# Review of a nanobody interface on a Planctomycetota acylphosphatase

The most distinctive feature of this site is a tryptophan on a strand of the target, with a helix to one side that carries acidic, basic and polar side chains. The target is an acylphosphatase from Planctomycetota, possibly one domain of a longer protein; enzymes of this family hydrolyse acylphosphates. The binder is a nanobody, numbered here sequentially along the chain rather than by an antibody scheme. Structures and outcomes alike come from a prediction model, not from measurement, and real binding may differ.

Target sequence: MNESSEETGRRLRVIYHGRVQGVGFRFTTASLARRYPVVGYVRNVPNGTVELVVEGEAGAVDEFLQAIERTFRGYIHNWDVVELPPGERFERFEIRY

Starting nanobody: QVQLQESGGGLVQAGGSLRLSCAASGNISRNQRMGWYRQAPGKEREFVASIYYDGSTYYADSVKGRFTISRDNAKNTVYLQMNSLKPEDTAVYYCAVGYFFGGGGIASNSYWGQGTQVTVSS

Predicted structure:
């Protein structure tokens, strides 16, 4: 399926707050991302939060975000979501350091 | 900035119907969802239903088959048709707009209306 040919989908930044570092958040998120047609990255931020940047078709992004919330229920206390303007192109989902 | 105004709440007998409306003013991104949460006295706010600009919908299990969400994109308005109402549907219903919307919660930077009371009497 050629989903990228139409400037498709959502490009979002999510900042997760809570007990989200040191609990396997990044590795689990990257593993979950393999199940959805999404690209982008996840990284720890020095202030103790986790940044997720994700791009994909709206339904896939929604399902991916729901999977993260379900997996880390009780660890995530709060999250902020913004839409990102066009910019960096991603070819895969990766962990960034 | 986005302002949301709900209407259509009220008192209704069990088994009855109500239609809620929520008109949004201000700029709403086509990538945001619009929808409804509710909060009964002494309980936590819970997700009811959401709808995306393309018409795709999601419902809480407790309302599936009884509630229908719809939107008029030209008016920036979302509707909740509530049928077969039960006393446990009694709550303040809040309209909301945000990028993440569902049973696990809504993003912290979402917009909320003031709420409209729905009371279902037995």
């Amino acid at each position: 399926m050629n989903e990228s040919s139409e400037e498709t989908g959502r490009r979002l930044r999510v900042i997760y707050h809570g007990r989200v570092q040191g609990v396997g958040f990044r590795f689990t998120t990257a593993s979950l991302a393999r199940r959805y047609p999404v690209v982008g990255y996840v990284r720890n931020v020095p202030n103790g939060t986790v940044e997720l940047v994700v791009e994909g078709e709206a339904g896939a992004v929604d399902e991916f975000l729901q999977a993260i919330e379900r997996t880390f229920r009780g660890y995530i206390h709060n999250w902020d979501v913004v839409e990102l303007p066009p910019g960096e192109r991603f070819e895969r989902f990766e962990i960034r350091y | 900035q986005v302002q949301l105004q709900e209407s259509g709440g009220g008192l209704v007998q069990a088994g009855g119907s109500l239609r809620l409306s929520c008109a949004a003013s201000g700029n709403i991104s086509r990538n945001q969802r619009m929808g409804w949460y509710r909060q009964a006295p002494g309980k936590e706010r819970e997700f009811v239903a959401s709808i995306y600009y393309d018409g795709s919908t999601y419902y809480a299990d407790s309302v599936k088959g009884r509630f229908t969400i719809s939107r008029d994109n030209a008016k920036n308005t979302v509707y909740l048709q509530m049928n077969s109402l039960k006393p446990e549907d009694t709550a303040v219903y809040y309209c909301a707009v945000g990028y993440f919307f569902g049973g696990g919660g809504i993003a912290s930077n979402s917009y909320w209306g003031q709420g409209t009371q729905v009371t279902v009497s037995s």

The tryptophan is Trp79. In the starting design, Phe100 of CDR3 packed on it, along with target residues Leu65 and Gln66, while Ser108 hydrogen-bonded with its backbone. Tyr99 packed along the same strand, on Val81 and Glu83, and on Leu12. Away from the strand, Arg33 of CDR1 formed a salt bridge with target Asp62, and Tyr52 of CDR2 lay against Arg10 and Ala58.

## The CDR3 tip, beside Glu69 and Trp79

The first variant combined three edits in CDR3: Phe101 to Gly, Gly103 to Ser and Gly105 to Leu. None of the old residues had a steady contact with the target. The variant scored above the starting design and became the running best, so all three edits were carried forward. The binder settled into a shifted pose. Ser103 now hydrogen-bonded to target Glu69 through both side chain and backbone and packed on Arg73, while Leu105 packed on Glu69, Ile76 and Trp79. Phe100 lost its packing on Leu65 and Gln66. A likely reason for the gain is that a polar and a greasy side chain now met matching surfaces, though the edits were not separated.

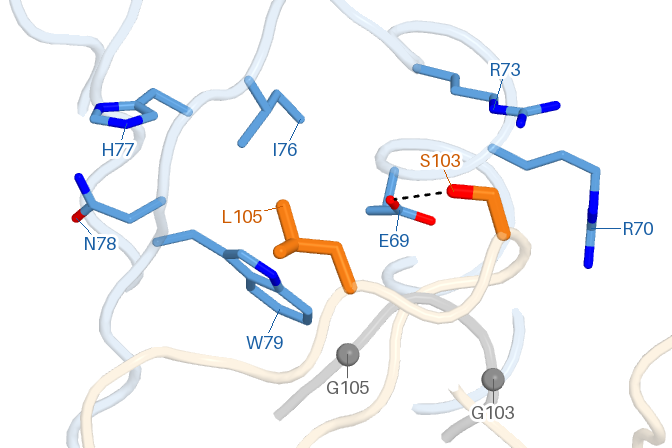
Close-up of Gly105 to Leu and Gly103 to Ser, with the old side chains gray, the new ones orange and target residues Glu69, Arg70, Arg73, Ile76, His77, Asn78 and Trp79 blue. Here and below, any dashes link polar atoms that lie close in one sampled model; only those that persist from model to model count as bonds in the text.

## CDR2 over the helix from Ala58 to Arg70

The next variant carried Ser29 to Ile, Tyr52 to Arg and Gly102 to Ser. Ser29 had hydrogen-bonded to target Glu83. Tyr52 had packed on Ala58, Gly59 and Asp62, its side chain also bonding to the backbone of the first two. Gly102 had made backbone hydrogen bonds to Gln66 and Glu69. The result was a score below the running best, which stayed as it was. Arg52 did gain salt bridges with Asp62 and Glu63, and Ser102 added a side-chain hydrogen bond to Glu69, but Ile29 only packed on Arg10. Perhaps the new charge pairs did not repay the lost aromatic packing; the blame cannot be assigned to one edit.

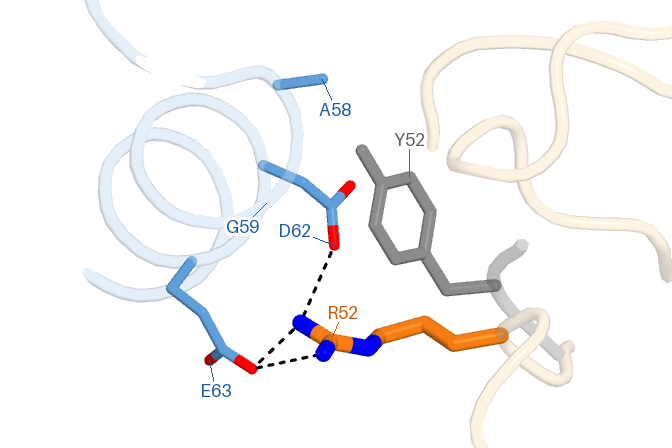
Close-up of Tyr52 to Arg beside target residues Ala58, Gly59, Asp62 and Glu63.

Tyr58 to Asp was then tried alone. This CDR2 tyrosine had only grazed target Gln66 and Arg70. The variant scored above the running best and replaced it, so Asp58 was carried forward. The aspartate made no more than a glancing contact with Gln66. The listed contacts do not explain the gain, beyond suggesting that little was lost with the tyrosine.

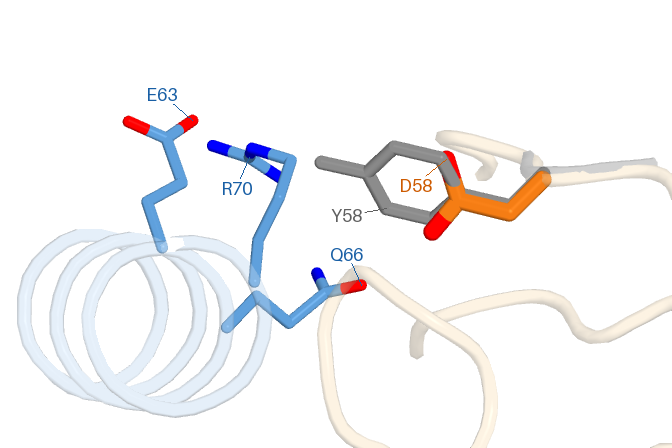
Close-up of Tyr58 to Asp near target residues Glu63, Gln66 and Arg70.

## The strand from Trp79 to Glu83

Another variant joined Tyr99 to Leu, Ala107 to Val and Asn109 to Lys. Tyr99 had packed on Leu12, Trp79 and Val81 and hydrogen-bonded to Glu83. Ala107 had packed on Trp79. Asn109 had packed on Asp80, with its side chain bonded to the backbone of Val81. The score fell far below the running best, which was kept. The model was not sure where this variant sat, so its new contacts cannot be read. Leucine cannot offer Glu83 a hydrogen bond, which may have contributed, but the three edits are not separated.

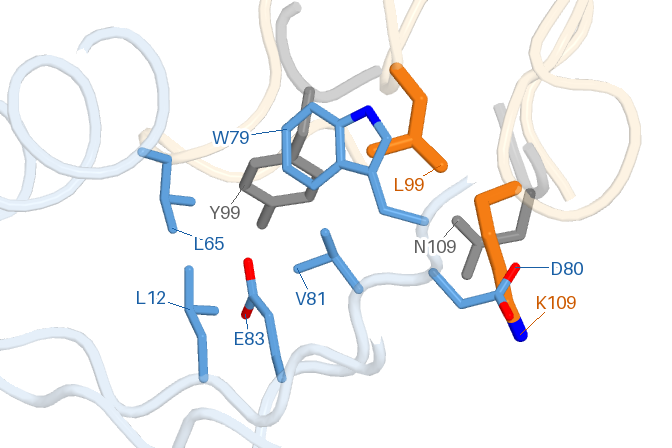
Close-up of Tyr99 to Leu and Asn109 to Lys, the variant laid onto the earlier design's pose, with target residues Leu12, Leu65, Trp79, Asp80, Val81 and Glu83.

Next came Asn31 to Trp, Tyr52 to Met and Ile106 to Tyr. Asn31 had packed on Arg10 and Ala58, Tyr52 had kept its packing and backbone bonds around Ala58, Gly59 and Asp62, and Ile106 had only skimmed Trp79. This one, too, landed far below the running best and was dropped. No reliable placement came out of the prediction. Two of the edits added large aromatic rings, and crowding is a possible cause, but only a guess.

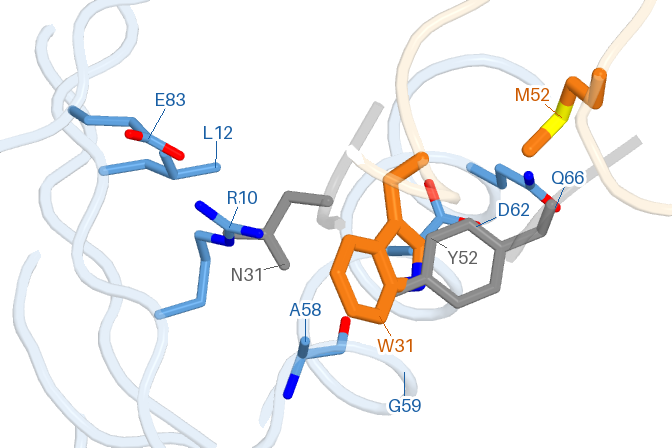
Close-up of Asn31 to Trp and Tyr52 to Met near target residues Arg10, Leu12, Ala58, Gly59, Asp62, Gln66 and Glu83.

Gly104 to Arg, Ser108 to Thr and Asn109 to Arg were tested together. Gly104 had lightly brushed Glu69. Ser108 had paired backbone to backbone with Trp79, while its side chain bonded to the Trp79 backbone and to Asp80. Asn109 had held the Val81 backbone and packed on Asp80. Far below the running best was where this variant scored, and none of it was kept. Its position was too uncertain to describe. Opposite charges on Glu69 and Asp80 evidently did not rescue the arginines; their bulk may have been the problem.

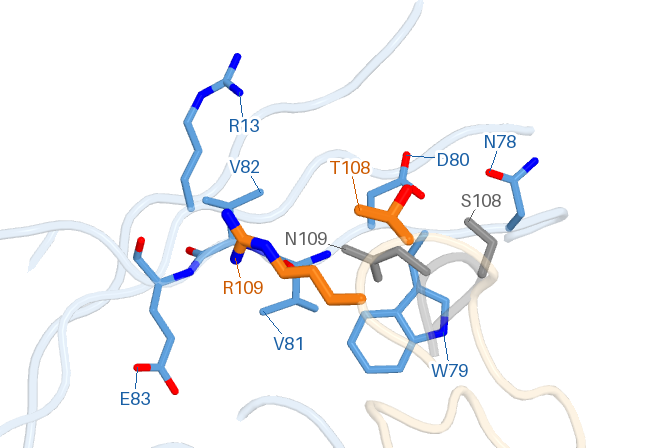
Close-up of Asn109 to Arg and Ser108 to Thr, the variant laid onto the earlier design's pose, with target residues Arg13, Asn78, Trp79, Asp80, Val81, Val82 and Glu83.

## Ser103, Gly101 and Gly104 facing the helix

A single edit, Ser103 to Phe, replaced the serine that had hydrogen-bonded to Glu69 and packed on Arg73. Its score was far below the running best, and Ser103 stayed. The predicted pose could not be trusted, leaving no new contacts to report. Phenylalanine is bulky and has no polar group for Glu69, which fits the drop.

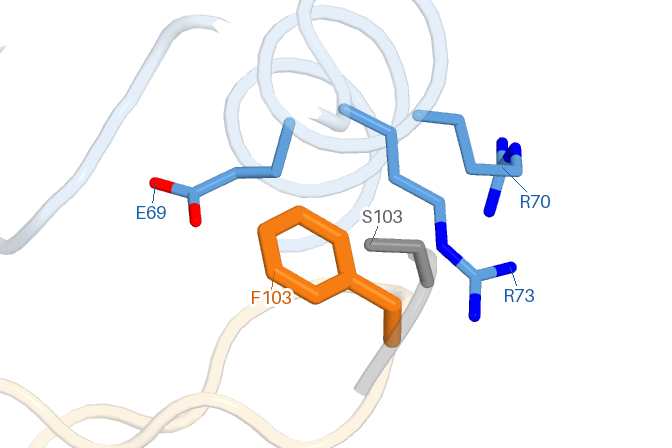
Close-up of Ser103 to Phe beside target residues Glu69, Arg70 and Arg73.

Ser29 to Val came paired with Gly101 to Met. Ser29 had hydrogen-bonded to Glu83, and Gly101 had made only faint contact with Gln66, Glu69 and Trp79. The pair scored far below the running best and was not carried on. Here the new contacts are visible: Met101 packed on Tyr16, Glu69, Ile76 and Trp79, and Val29 on Arg10. Against that, Tyr52 lost its contacts with Gly59, and Gly102 its backbone pairing with Gln66. The larger methionine may have disturbed neighbouring contacts, though the two edits were not tested apart.

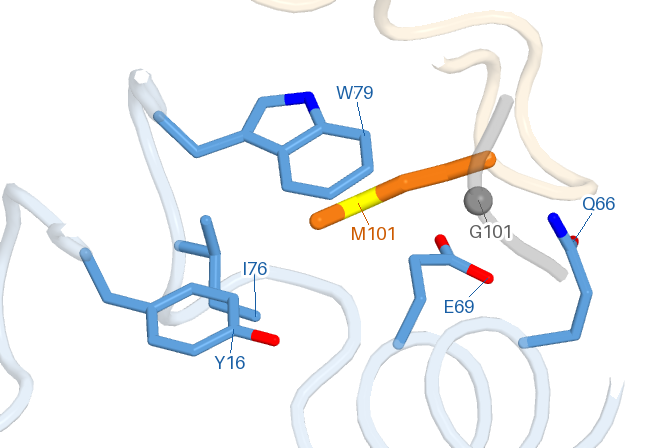
Close-up of Gly101 to Met near target residues Tyr16, Gln66, Glu69, Ile76 and Trp79.

Gly104 to Leu was made alone, at a glycine that had barely met Glu69. Again the score was far below the running best, and the glycine remained. The model placed the variant without confidence. A plausible reading is that this spot has little room for a side chain, or that the loop needs glycine's flexibility.

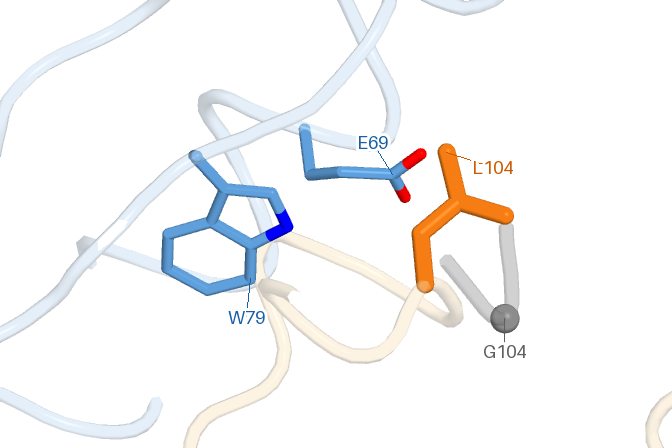
Close-up of Gly104 to Leu, the variant laid onto the earlier design's pose, with target residues Glu69 and Trp79.

## The end of CDR3 along Asp80 and Val81

Leu105 to Ile, Ser108 to Gly and Asn109 to His were combined. Leu105 had packed on Glu69, Ile76 and Trp79; Ser108 had bonded to Trp79 and Asp80; Asn109 had bonded to the Val81 backbone. The variant scored far below the running best, which did not change. No dependable pose emerged. Glycine has no side chain with which to replace serine's hydrogen bonds, a likely but unisolated part of the loss.

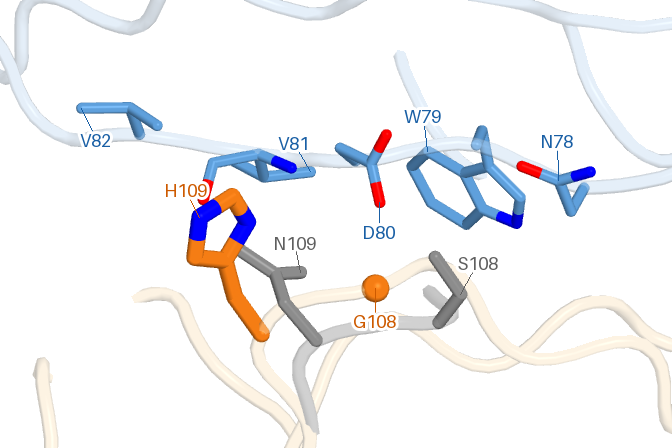
Close-up of Asn109 to His and Ser108 to Gly, the variant laid onto the earlier design's pose, with target residues Asn78, Trp79, Asp80, Val81 and Val82.

Asn109 to Tyr then changed that position alone, where asparagine had packed on Asp80 and bonded to the Val81 backbone. It came out far below the running best, and Asn109 was retained. The new placement was unresolved. Tyrosine is much larger and lacks the amide, so it probably could not take over asparagine's role.

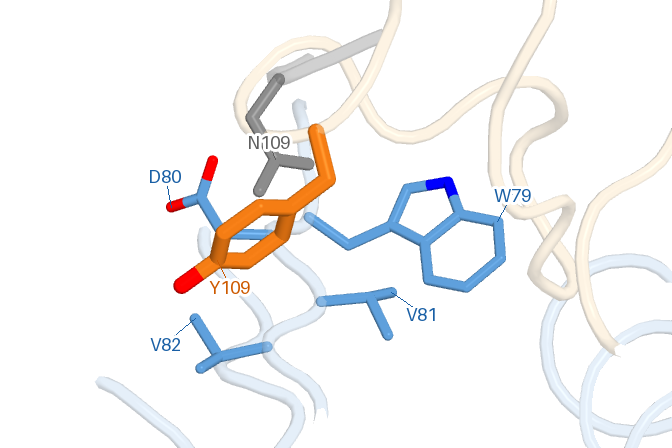
Close-up of Asn109 to Tyr, the variant laid onto the earlier design's pose, with target residues Trp79, Asp80, Val81 and Val82.

Tyr99 to Lys was also a lone edit. The tyrosine had packed on Leu12, Trp79 and Val81 and hydrogen-bonded to Glu83. With lysine, the score dropped far below the running best, so Tyr99 was kept. Where the variant would sit was unclear. Lysine could in principle pair with Glu83, but it has no aromatic ring to lay against the greasy residues, a likely reason for the loss.

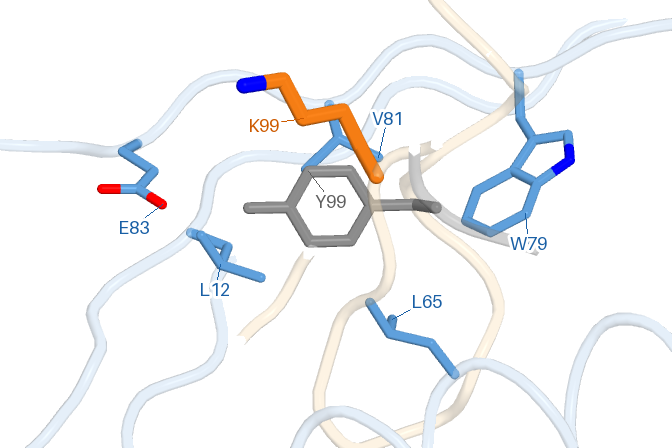
Close-up of Tyr99 to Lys, the variant laid onto the earlier design's pose, with target residues Leu12, Leu65, Trp79, Val81 and Glu83.

## Residues 52, 103 and 105 revisited

Tyr52 to Ser was joined by Ile106 to Val. Tyr52 had packed on Ala58, Gly59 and Asp62 and bonded to the helix backbone, while Ile106 had lightly touched Trp79. The variant scored below the running best, by less than the collapses above, and was set aside. Ser52 kept only a slight contact with Asp62, and Val106 touched Trp79 much as isoleucine had. The lost aromatic packing is the likelier cause.

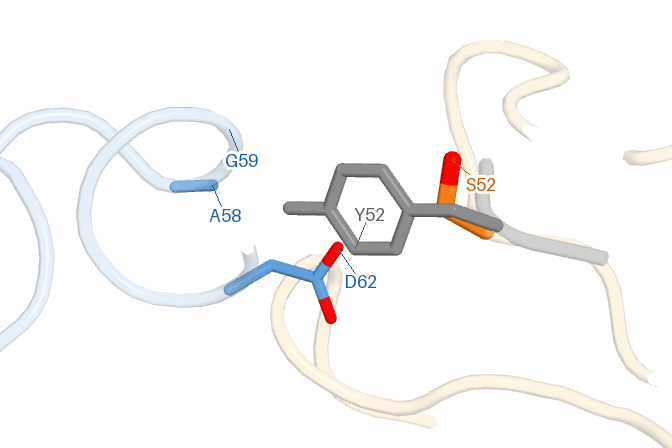
Close-up of Tyr52 to Ser beside target residues Ala58, Gly59 and Asp62.

Ser103 to Leu returned to the serine bonded to Glu69 and packed on Arg73. The score was far below the running best, and the serine stayed. The pose shifted; Leu103 kept the backbone hydrogen bond to Glu69 and packed on Arg70 and Arg73, but the side-chain bond was gone. A greasy group among charged residues is probably a poor match.

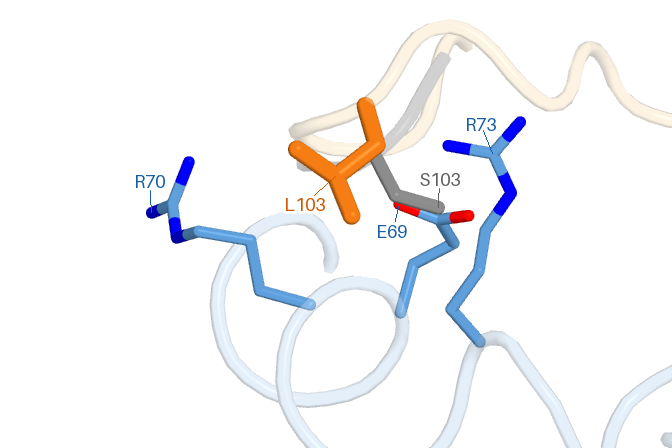
Close-up of Ser103 to Leu beside target residues Glu69, Arg70 and Arg73.

Leu105 to Ile was tried with Asn109 to Ser. Leu105 had packed on Glu69, Ile76 and Trp79, and Asn109 had bonded to the Val81 backbone. The pair scored far below the running best and went no further. The model could not settle on a position. Serine is polar but shorter than asparagine and may not have reached as well, though the isoleucine could equally be at fault.

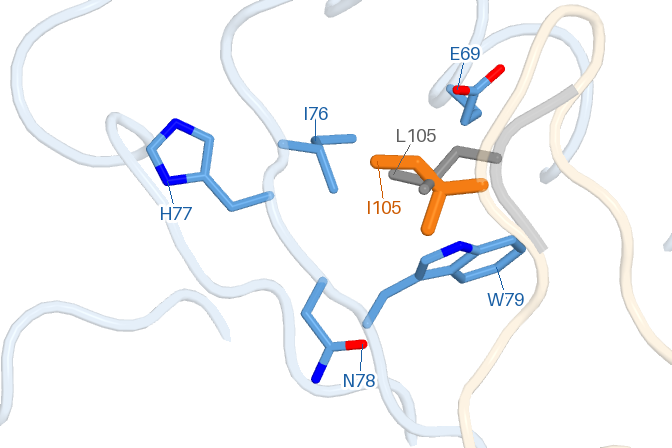
Close-up of Leu105 to Ile near target residues Glu69, Ile76, His77, Asn78 and Trp79.

Tyr52 to Phe came with Ala107 to Ser. Tyr52 had its packing and backbone bonds at Ala58 and Gly59; Ala107 had packed on Trp79. This variant scored above the running best and took its place, carrying both edits forward. Phe52 still packed on Ala58, Gly59 and Asp62 without the hydrogen bonds, and Ser107 still packed on Trp79. The ring seems to matter more than the hydroxyl at position 52, but the share of each edit is unknown.

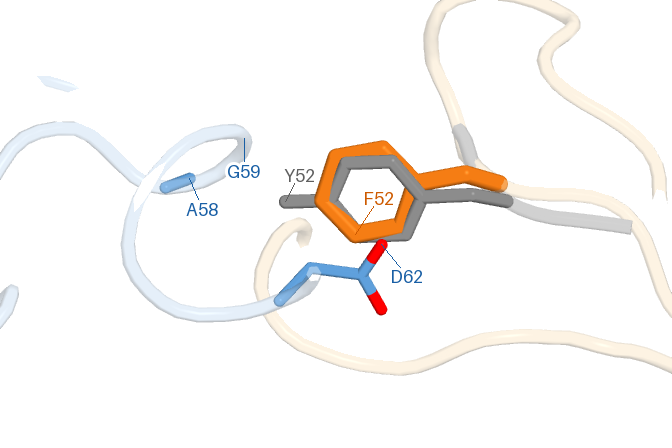
Close-up of Tyr52 to Phe beside target residues Ala58, Gly59 and Asp62.

Leu105 to Asn was tested alone, replacing the leucine that packed on Glu69, Ile76 and Trp79. It scored below the running best, and Leu105 was kept. Asn105 hydrogen-bonded to Glu69 and packed on it, but no longer touched Ile76 or Trp79. Its polar side chain probably suits those greasy neighbours less well.

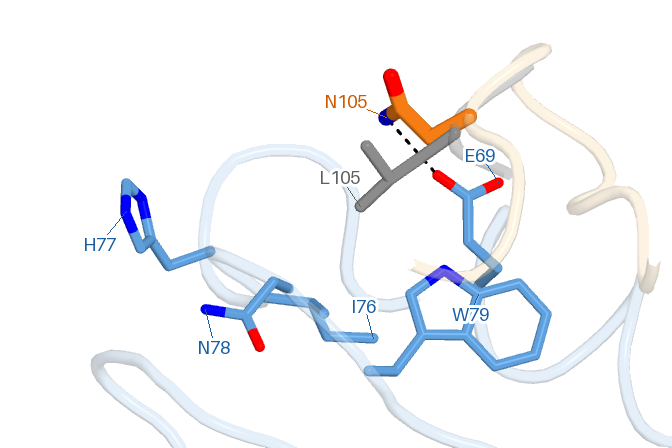
Close-up of Leu105 to Asn near target residues Glu69, Ile76, His77, Asn78 and Trp79.

## The assembled interface

The overall best was therefore the variant with Phe52 and Ser107, which also carried Asp58, Gly101, Ser103 and Leu105. It scored far above the starting design, with a confidently predicted interface.

Final design: QVQLQESGGGLVQAGGSLRLSCAASGNISRNQRMGWYRQAPGKEREFVASIFYDGSTDYADSVKGRFTISRDNAKNTVYLQMNSLKPEDTAVYYCAVGYFGGSGLISSNSYWGQGTQVTVSS

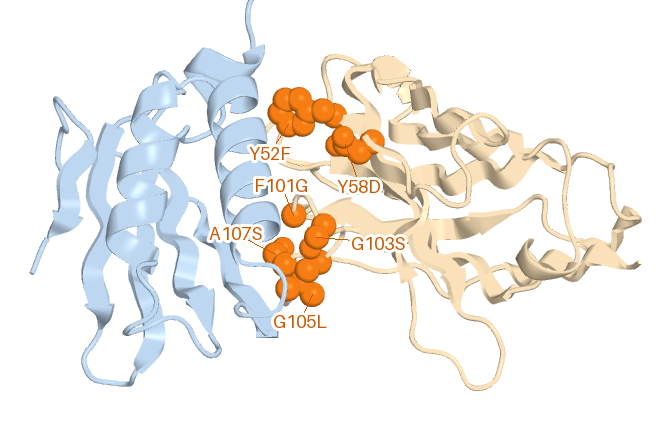
The whole final complex, with the target pale blue, the binder pale orange and the side chains that differ from the start shown as orange spheres.

## What this target wants from a binder

The predictions favor a CDR3 that follows the strand from Trp79 to Glu83 and turns its tip toward Glu69. Position 99 calls for tyrosine, whose ring meets Leu12, Trp79 and Val81 while it hydrogen-bonds to Glu83; lysine alone was a large loss. Position 109 favors asparagine, bonded to the Val81 backbone. Tyrosine there failed by itself, and every other replacement failed in company. Ser108 is best left alone, although its edits were never isolated.

At the tip, position 103 wants a small polar side chain for Glu69, not a greasy one. Position 105 wants leucine against Ile76 and Trp79: asparagine was worse, and isoleucine appeared only in failed combinations. Position 104 should stay glycine, and probably 101 too, though the evidence there is mixed with other edits.

On the helix side, position 52 appears to need an aromatic ring over Ala58, Gly59 and Asp62, with phenylalanine at least tolerated. Aspartate at 58 is favored for reasons the contacts leave open. Ser29, bonded to Glu83, is the cautious choice, since greasy replacements appeared only in losing variants. Above all, the predictions warn against adding bulk or charge near the strand in the hope that an opposite charge will pay for it.